Substitutions in a minibinder against HypA

The binder covers a surface of HypA, a hydrogenase maturation factor from Bacillota, made up of the N-terminus, the helix that follows it, and several loops and strand residues that present aromatic, aliphatic and charged side chains. It is an 87-residue helical minibinder that meets this surface mainly through its first and third helices.

Target sequence: MHEYPITEQIIKIAGDHCRKAHGSKVTKVSLVIGDYSGYVGESVQMYFDIISQDTICEGALVDITHVKPKLRCAKCGELFEKKPMTFDCPKCDGQGEPTEIGKEFYIESIEIE

Starting binder sequence: NNSDEAQMIKHLELADIALVLAFQVMRKYPKLPEIEDEKEREAVVEEMAEIFIELFDKAYREKYGTDEDLEDFREAMLELFLWDIPN

Co-folded model of the target and the binder:
Amino acid sequence: MHEYPITEQIIKIAGDHCRKAHGSKVTKVSLVIGDYSGYVGESVQMYFDIISQDTICEGALVDITHVKPKLRCAKCGELFEKKPMTFDCPKCDGQGEPTEIGKEFYIESIEIE
Amino acid sequence: NNSDEAQMIKHLELADIALVLAFQVMRKYPKLPEIEDEKEREAVVEEMAEIFIELFDKAYREKYGTDEDLEDFREAMLELFLWDIPN
Repeated sequence: MHEYPITEQIIKIAGDHCRKAHGSKVTKVSLVIGDYSGYVGESVQMYFDIISQDTICEGALVDITHVKPKLRCAKCGELFEKKPMTFDCPKCDGQGEPTEIGKEFYIESIEIE
Repeated sequence: NNSDEAQMIKHLELADIALVLAFQVMRKYPKLPEIEDEKEREAVVEEMAEIFIELFDKAYREKYGTDEDLEDFREAMLELFLWDIPN
């Protein structure tokens, strides 16, 4: 459900790019999706397959790169990967705070023919 | 279209809220990783999830002034919260 609107936007953007480049078909859409974006890559793939039918994007491969979240220690500034159920800095006795790393949702590339 | 953009914005706003609430809940249970008994750990996680739901529902209603779509967004954002809990 929540992936439907963003998937429609992806198809529109990719199609517009293809038409502007005078292509006939979108063959691949590469996405970057952070684990903390709230979007599920499998759902995006499922909706893409349904919504892209009868469009310039029909049959295109969706390639998803996942980004693991990172925290920044409030005490020492160390940037580190968030591990489940802990905020502990690996370098000092400080605690990590959320960063923007892991909240990604964007199109990395579009391949056309 | 504008409707799809509005839903995307709402989703991203709620994801940020959910993460803040999840971090607040997890900080109240700093010894959870030290619990070795699986059944005890699962009971604590269930308690944490109940607290998260209460906080999320309150934040949602405060922000949007309605229960429209609340259950759907709660389910999605609770999955985000549970994703961070150790196995």

All the structures here are computed, and each effect on binding is a judgement drawn from a predicted interface rather than a measurement.

The first design carries Asp84Val/Ile85Val, at the end of the binder's third helix. Asp84 starts with a hydrogen bond to target Tyr36, a salt bridge to Lys82 and a backbone bond to Met85, against which binder Ile85 rests. Assuming the binder acquires both valines, the complex is predicted to be much more stable. Val84 now lies against target Tyr36, both valines bond to target Lys82 through their backbones, and Val85 takes over the backbone pairing with Met85. The segment probably seats better this way, though neither substitution can be credited alone. This becomes the working design.

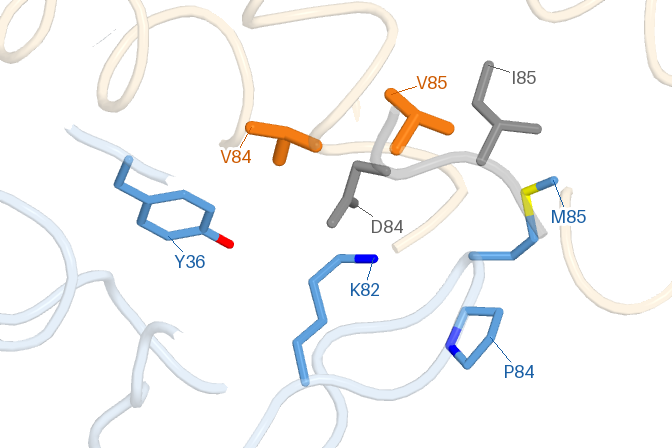
Asp84Val/Ile85Val, with old side chains in gray, new ones in orange, and target Tyr36, Lys82, Pro84 and Met85 in blue. Each close-up shows one of several predicted models, with close polar atoms joined by dashes; some don't hold up in repeat predictions, and the text doesn't count them.

Leu19Phe/Phe23Tyr alters the first helix, where Leu19 touches target Tyr36 and Lys103, and Phe23 sits among target Leu71, Phe87 and Pro98. Introduced into the binder, the pair severely compromises predicted affinity. The binder can no longer be placed reliably, so it is only an inference that this largely nonpolar patch resists the extra bulk or the hydroxyl.

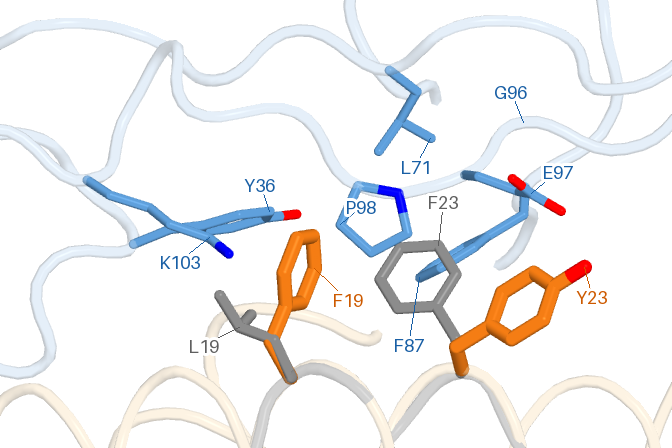
Leu19Phe/Phe23Tyr with target Tyr36, Leu71, Phe87, Pro98 and Lys103.

Asp4Pro/Asn87Gln changes both ends of the binder. Asp4 lies against target Pro5 and the like-charged Glu8, while Asn87 grazes the target loop from Lys82 to Pro84. With these in place, the binder is predicted to underperform the working design. Pro4 keeps only the Pro5 contact, and Gln87 stays peripheral. Removing a charge repulsion ought to help, so the contacts do not readily explain the loss.

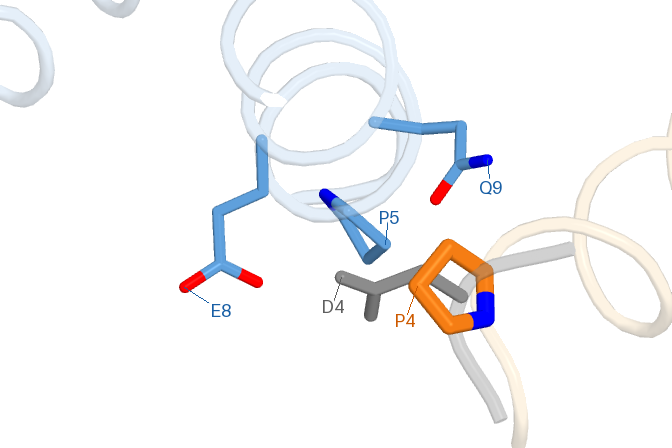
Asp4Pro beside target Pro5, Glu8 and Gln9.

Asp16Tyr/Phe23His replaces the aspartate that pairs with target Lys103 and the ring that meets target Leu71, Phe87 and Pro98. Bearing these substitutions, the binder is expected to bind far less strongly. No dependable arrangement of the complex emerges. Losing the charge and putting a polar ring on a hydrophobic patch could both contribute.

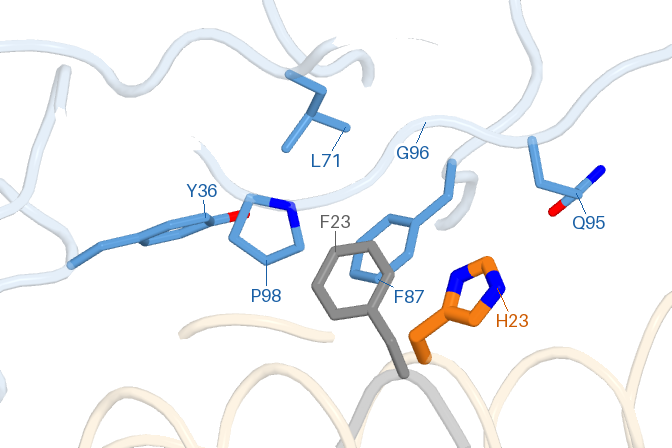
Phe23His with target Tyr36, Leu71, Phe87 and Pro98.

Arg41Lys/Asn87Asp involves a second-helix arginine that leans on target Met85, and the terminal asparagine at the edge of the same loop. The resulting complex is predicted to be much looser than with the working design. Lys41 still reaches Met85, and the Asp87 backbone bonds to target Lys82, but binder Val85 loses its own bond to that lysine and binder Leu12 leaves target Tyr39. The new terminus may disturb how the binder holds the loop.

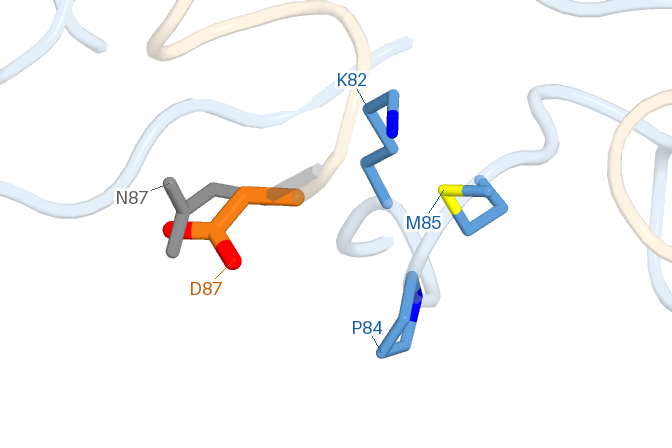
Asn87Asp near target Lys82, Pro84 and Met85.

Asp4Pro/Asp16Asn removes the acid beside target Pro5 and Glu8 and the acid paired with target Lys103. If the binder takes on both, the modelled complex is far less stable. Pro4 touches Pro5, and Asn16 hydrogen-bonds to Lys103. Asparagine is nearly the same shape as aspartate, which points to the missing charge as a likely cost.

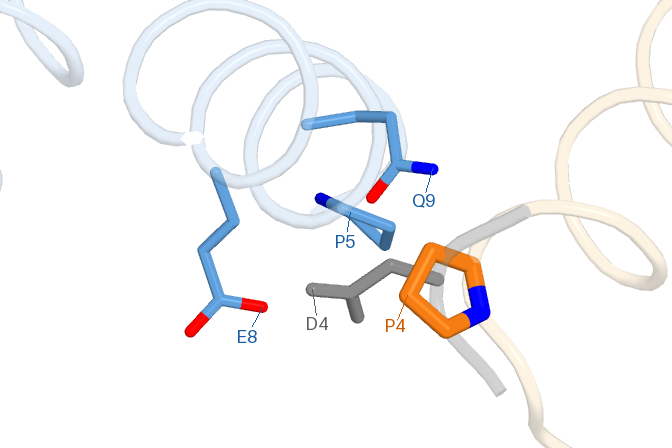
Asp4Pro with target Pro5, Glu8 and Gln9.

Asp4Pro/Asp16Ser changes the same aspartates, this time putting a shorter side chain opposite target Lys103. The pair gives a sharply reduced predicted affinity. Pro4 again meets target Pro5, Ser16 scarcely reaches the lysine, and binder Val85 loses its bond to target Lys82. The broken salt bridge is again a plausible cause.

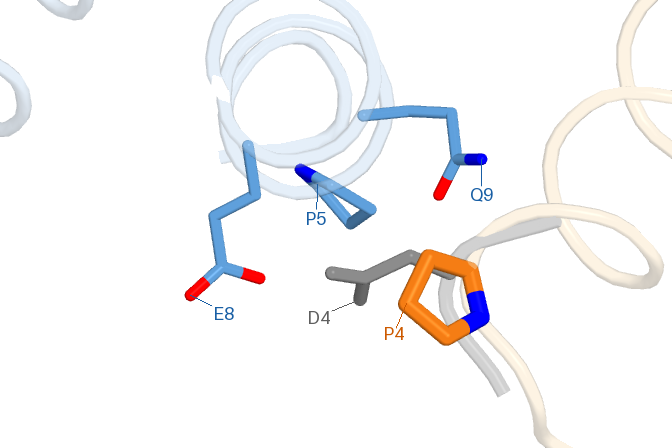
Asp4Pro facing target Pro5, Glu8 and Gln9.

His11Trp/Met26Phe enlarges two first-helix residues. His11 hydrogen-bonds to the target backbone at Ser37 and Gly38 and rests against Tyr39, while Met26 contacts target Lys82 and Phe87. With both in place, the binder falls far short of the working design in the prediction. Its position is too uncertain to read contacts from, but tryptophan may be unable to reproduce histidine's close fit against the loop.

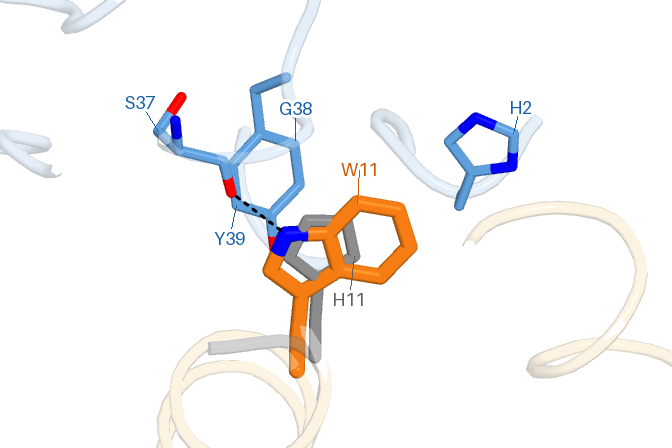
His11Trp with target His2, Ser37, Gly38 and Tyr39.

Ala76Thr/Glu79Tyr sits on the third helix, where Ala76 touches target His2 and Glu79 only brushes target His2 and Val40. Carrying this pair, the binder is predicted to bind with about the same strength. Thr76 adds a hydrogen bond to His2 and Tyr79 settles against Val40, while binder Leu12 loses target Tyr39. The added contacts bring no evident net gain, and the working design stays as it is.

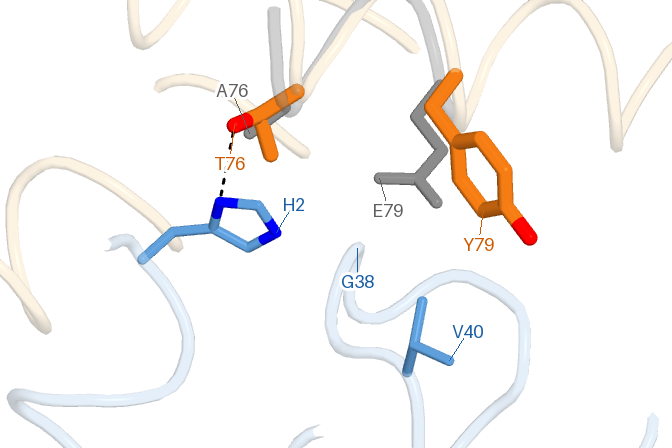
Ala76Thr/Glu79Tyr beside target His2, Gly38 and Val40.

Leu19Pro replaces the first-helix leucine that contacts target Tyr36 and Lys103. The computed complex is looser than with the working design. Pro19 touches target Tyr36 and Pro98, but binder His11 loses its bond to target Gly38, and binder Asp16 comes close to the like-charged target Glu100. Proline lacks the amide hydrogen needed in mid-helix, so a distortion may be displacing its neighbours.

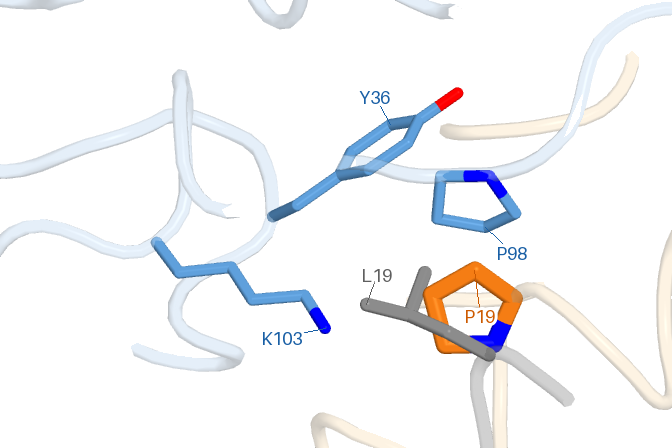
Leu19Pro with target Tyr36, Pro98 and Lys103.

His11Tyr/Ala15Ile changes the histidine bonded to target Ser37 and Gly38, along with an alanine that skims target Tyr36 and Ser37. Once the binder acquires these, the complex is expected to be much less stable. Tyr11 bonds to target His2 and Gly38 but not Ser37, Ile15 makes only glancing contact, and binder Leu12 and Leu80 lose contacts with this loop. The larger side chains may hold the binder away from it.

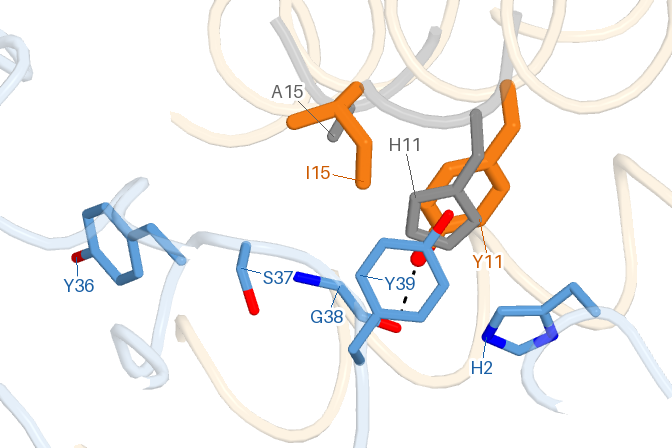
His11Tyr/Ala15Ile with target His2 and the loop from Tyr36 to Tyr39.

Asp4Ile/Asn87Ile replaces the aspartate next to target Pro5 and Glu8 and the asparagine bordering the target's Lys82 loop. Together they leave predicted affinity greatly weakened. Ile4 lies against target Pro5 and Gln9, and Ile87 hardly engages. Binder Arg41 loses target Met85, and binder Trp83 loses target Asp35 and Tyr36, which suggests a shift around the binder's C-terminal end.

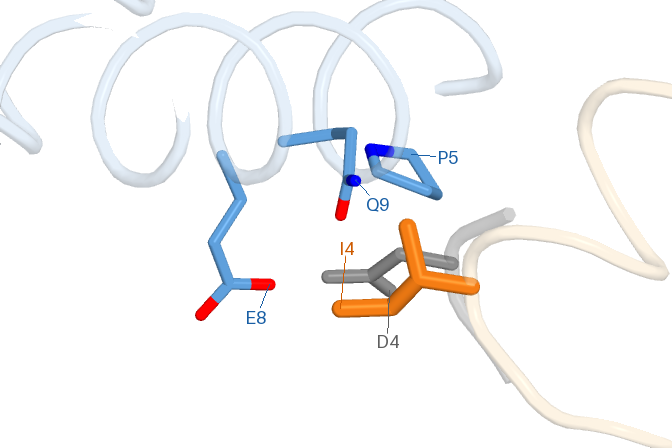
Asp4Ile beside target Pro5, Glu8 and Gln9.

Asp16His changes only the salt-bridge partner of target Lys103. With it in place, the binder is predicted to underperform the working design by a wide margin. His16 hydrogen-bonds to the lysine, and no contact is lost elsewhere. This isolates position 16 and suggests that a neutral hydrogen bond cannot stand in for the charge pair.

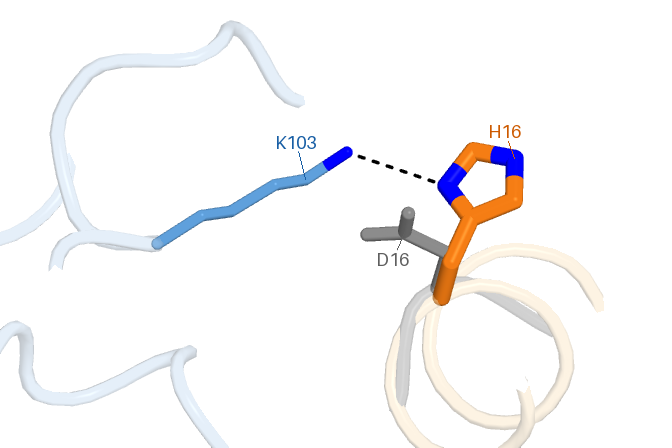
Asp16His opposite target Lys103.

Pro86Leu replaces a proline at the end of the third helix that lightly touches target Lys82, Pro84 and Met85. Bearing this substitution, the binder is predicted to bind more strongly. Leu86 also makes little contact, and binder Trp83 loses target Tyr36, so the contacts do not account for the gain. Freeing the backbone from the proline ring may help the neighbouring valines settle. Leu86 joins the working design.

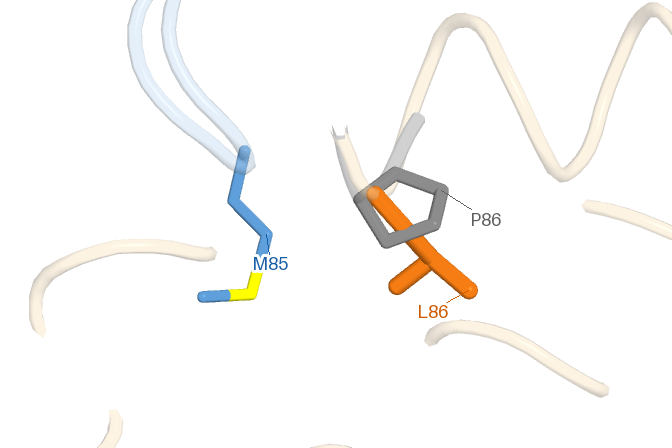
Pro86Leu near target Met85.

His11Trp/Val84Glu alters the histidine on the target's Ser37 loop and the valine that touches target Tyr36 and bonds to Lys82. The modelled complex is much looser than with the working design. Glu84 keeps those contacts and adds a hydrogen bond to Tyr36. Trp11 lies against target His2, Gly38 and Tyr39 without bonding to the backbone, and binder Asp4 and Gln7 lose target Pro5. The bulky ring may be levering the first helix away.

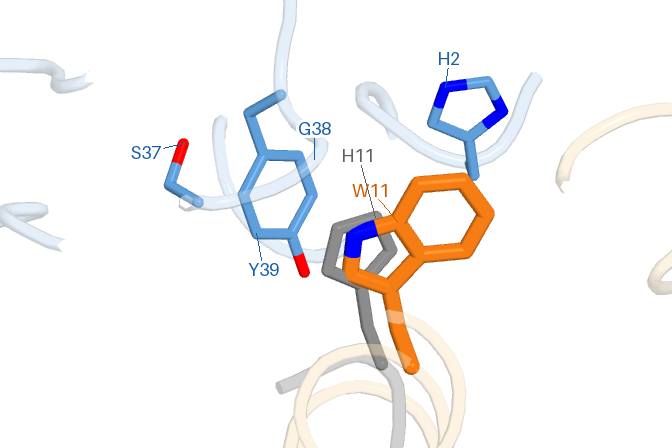
His11Trp against target His2, Ser37, Gly38 and Tyr39.

Asp4Pro/Glu79Arg replaces the aspartate now touching target Pro5, Glu8 and Gln9, and a glutamate that just reaches target Val40. Assuming the binder gains both, the complex is predicted to be more stable. Arg79 forms a salt bridge with target Glu3 and rests on Val40, Pro4 meets target Pro5 and Gln9, and binder His11 trades its bond to target Gly38 for one to His2. The new charge pair is an appealing explanation, since earlier Pro4 designs fare worse, but neither substitution is tested alone. Both are carried forward.

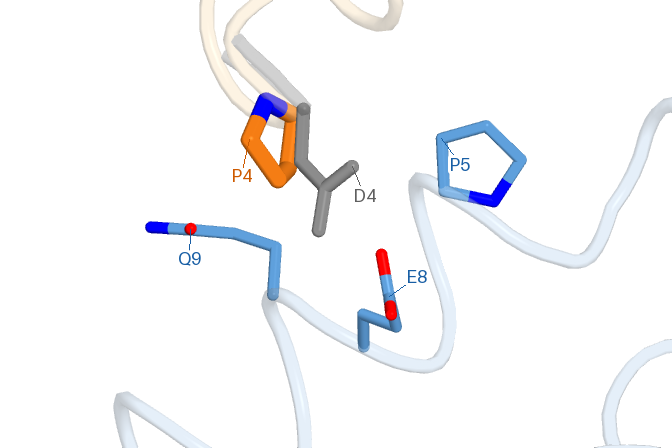
Asp4Pro alongside target Pro5, Glu8 and Gln9.

Met26Glu/Ala76Ser puts polar groups where Met26 contacts target Lys82 and Phe87 and where Ala76 contacts target His2. Introduced into the binder, the pair lowers predicted affinity. Glu26 keeps Phe87 and gains a salt bridge to Lys82 and a bond to the backbone of target Thr86, but Ser76 hardly meets His2, and binder Glu5 loses target Gln9. The new polar contacts may not repay the cost of shedding water.

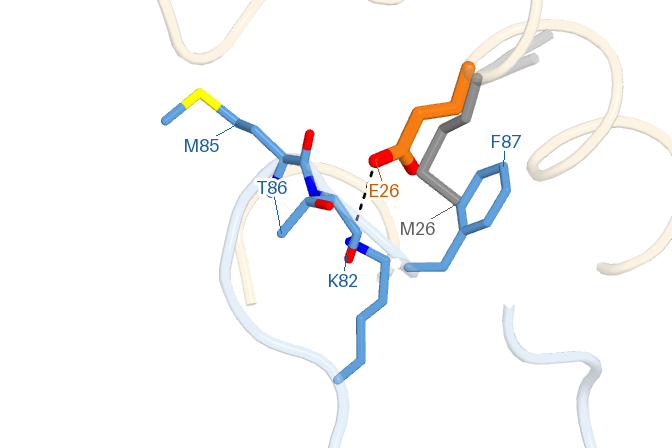
Met26Glu with target Lys82, Met85, Thr86 and Phe87.

The best design overall carries Asp4Pro/Glu79Arg/Asp84Val/Ile85Val/Pro86Leu. It has a confidently modelled interface and is predicted to bind far better than the starting binder.

Its sequence is: NNSPEAQMIKHLELADIALVLAFQVMRKYPKLPEIEDEKEREAVVEEMAEIFIELFDKAYREKYGTDEDLEDFREAMLRLFLWVVLN

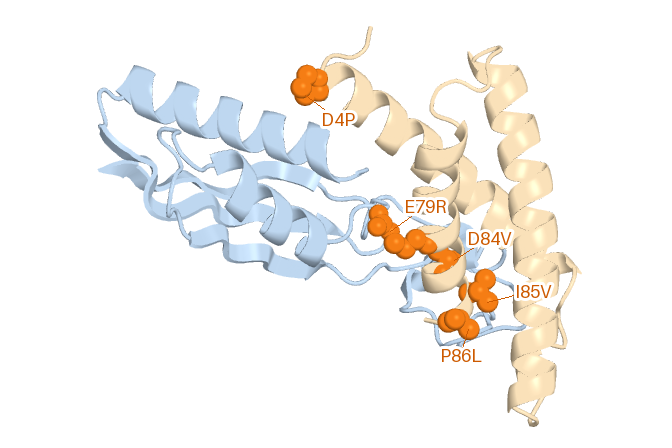
The whole final complex, with the target in pale blue, the binder in pale orange and the side chains that differ from the start as orange spheres.

On the binder's first helix, the predictions favor a negative charge at 16 for target Lys103, the best-supported preference because every replacement fares much worse, including one made alone. They also favor histidine at 11 against the backbone of the target's Ser37 loop, leucine at 19 against target Tyr36, and nonpolar Phe23 and Met26 around target Phe87. On the third helix, they favor arginine at 79 near target Glu3, valines at 84 and 85 with their backbones engaging the target's Lys82 to Met85 loop, and leucine over proline at 86.

The changes they disfavor are loss of the charge at binder position 16, larger rings at 11, polar rings at 23 and proline at 19. Every design that replaces binder Asn87 also loses ground, despite how little that residue touches. Apart from positions 16, 19 and 86, these preferences rest on paired substitutions and should be held more loosely.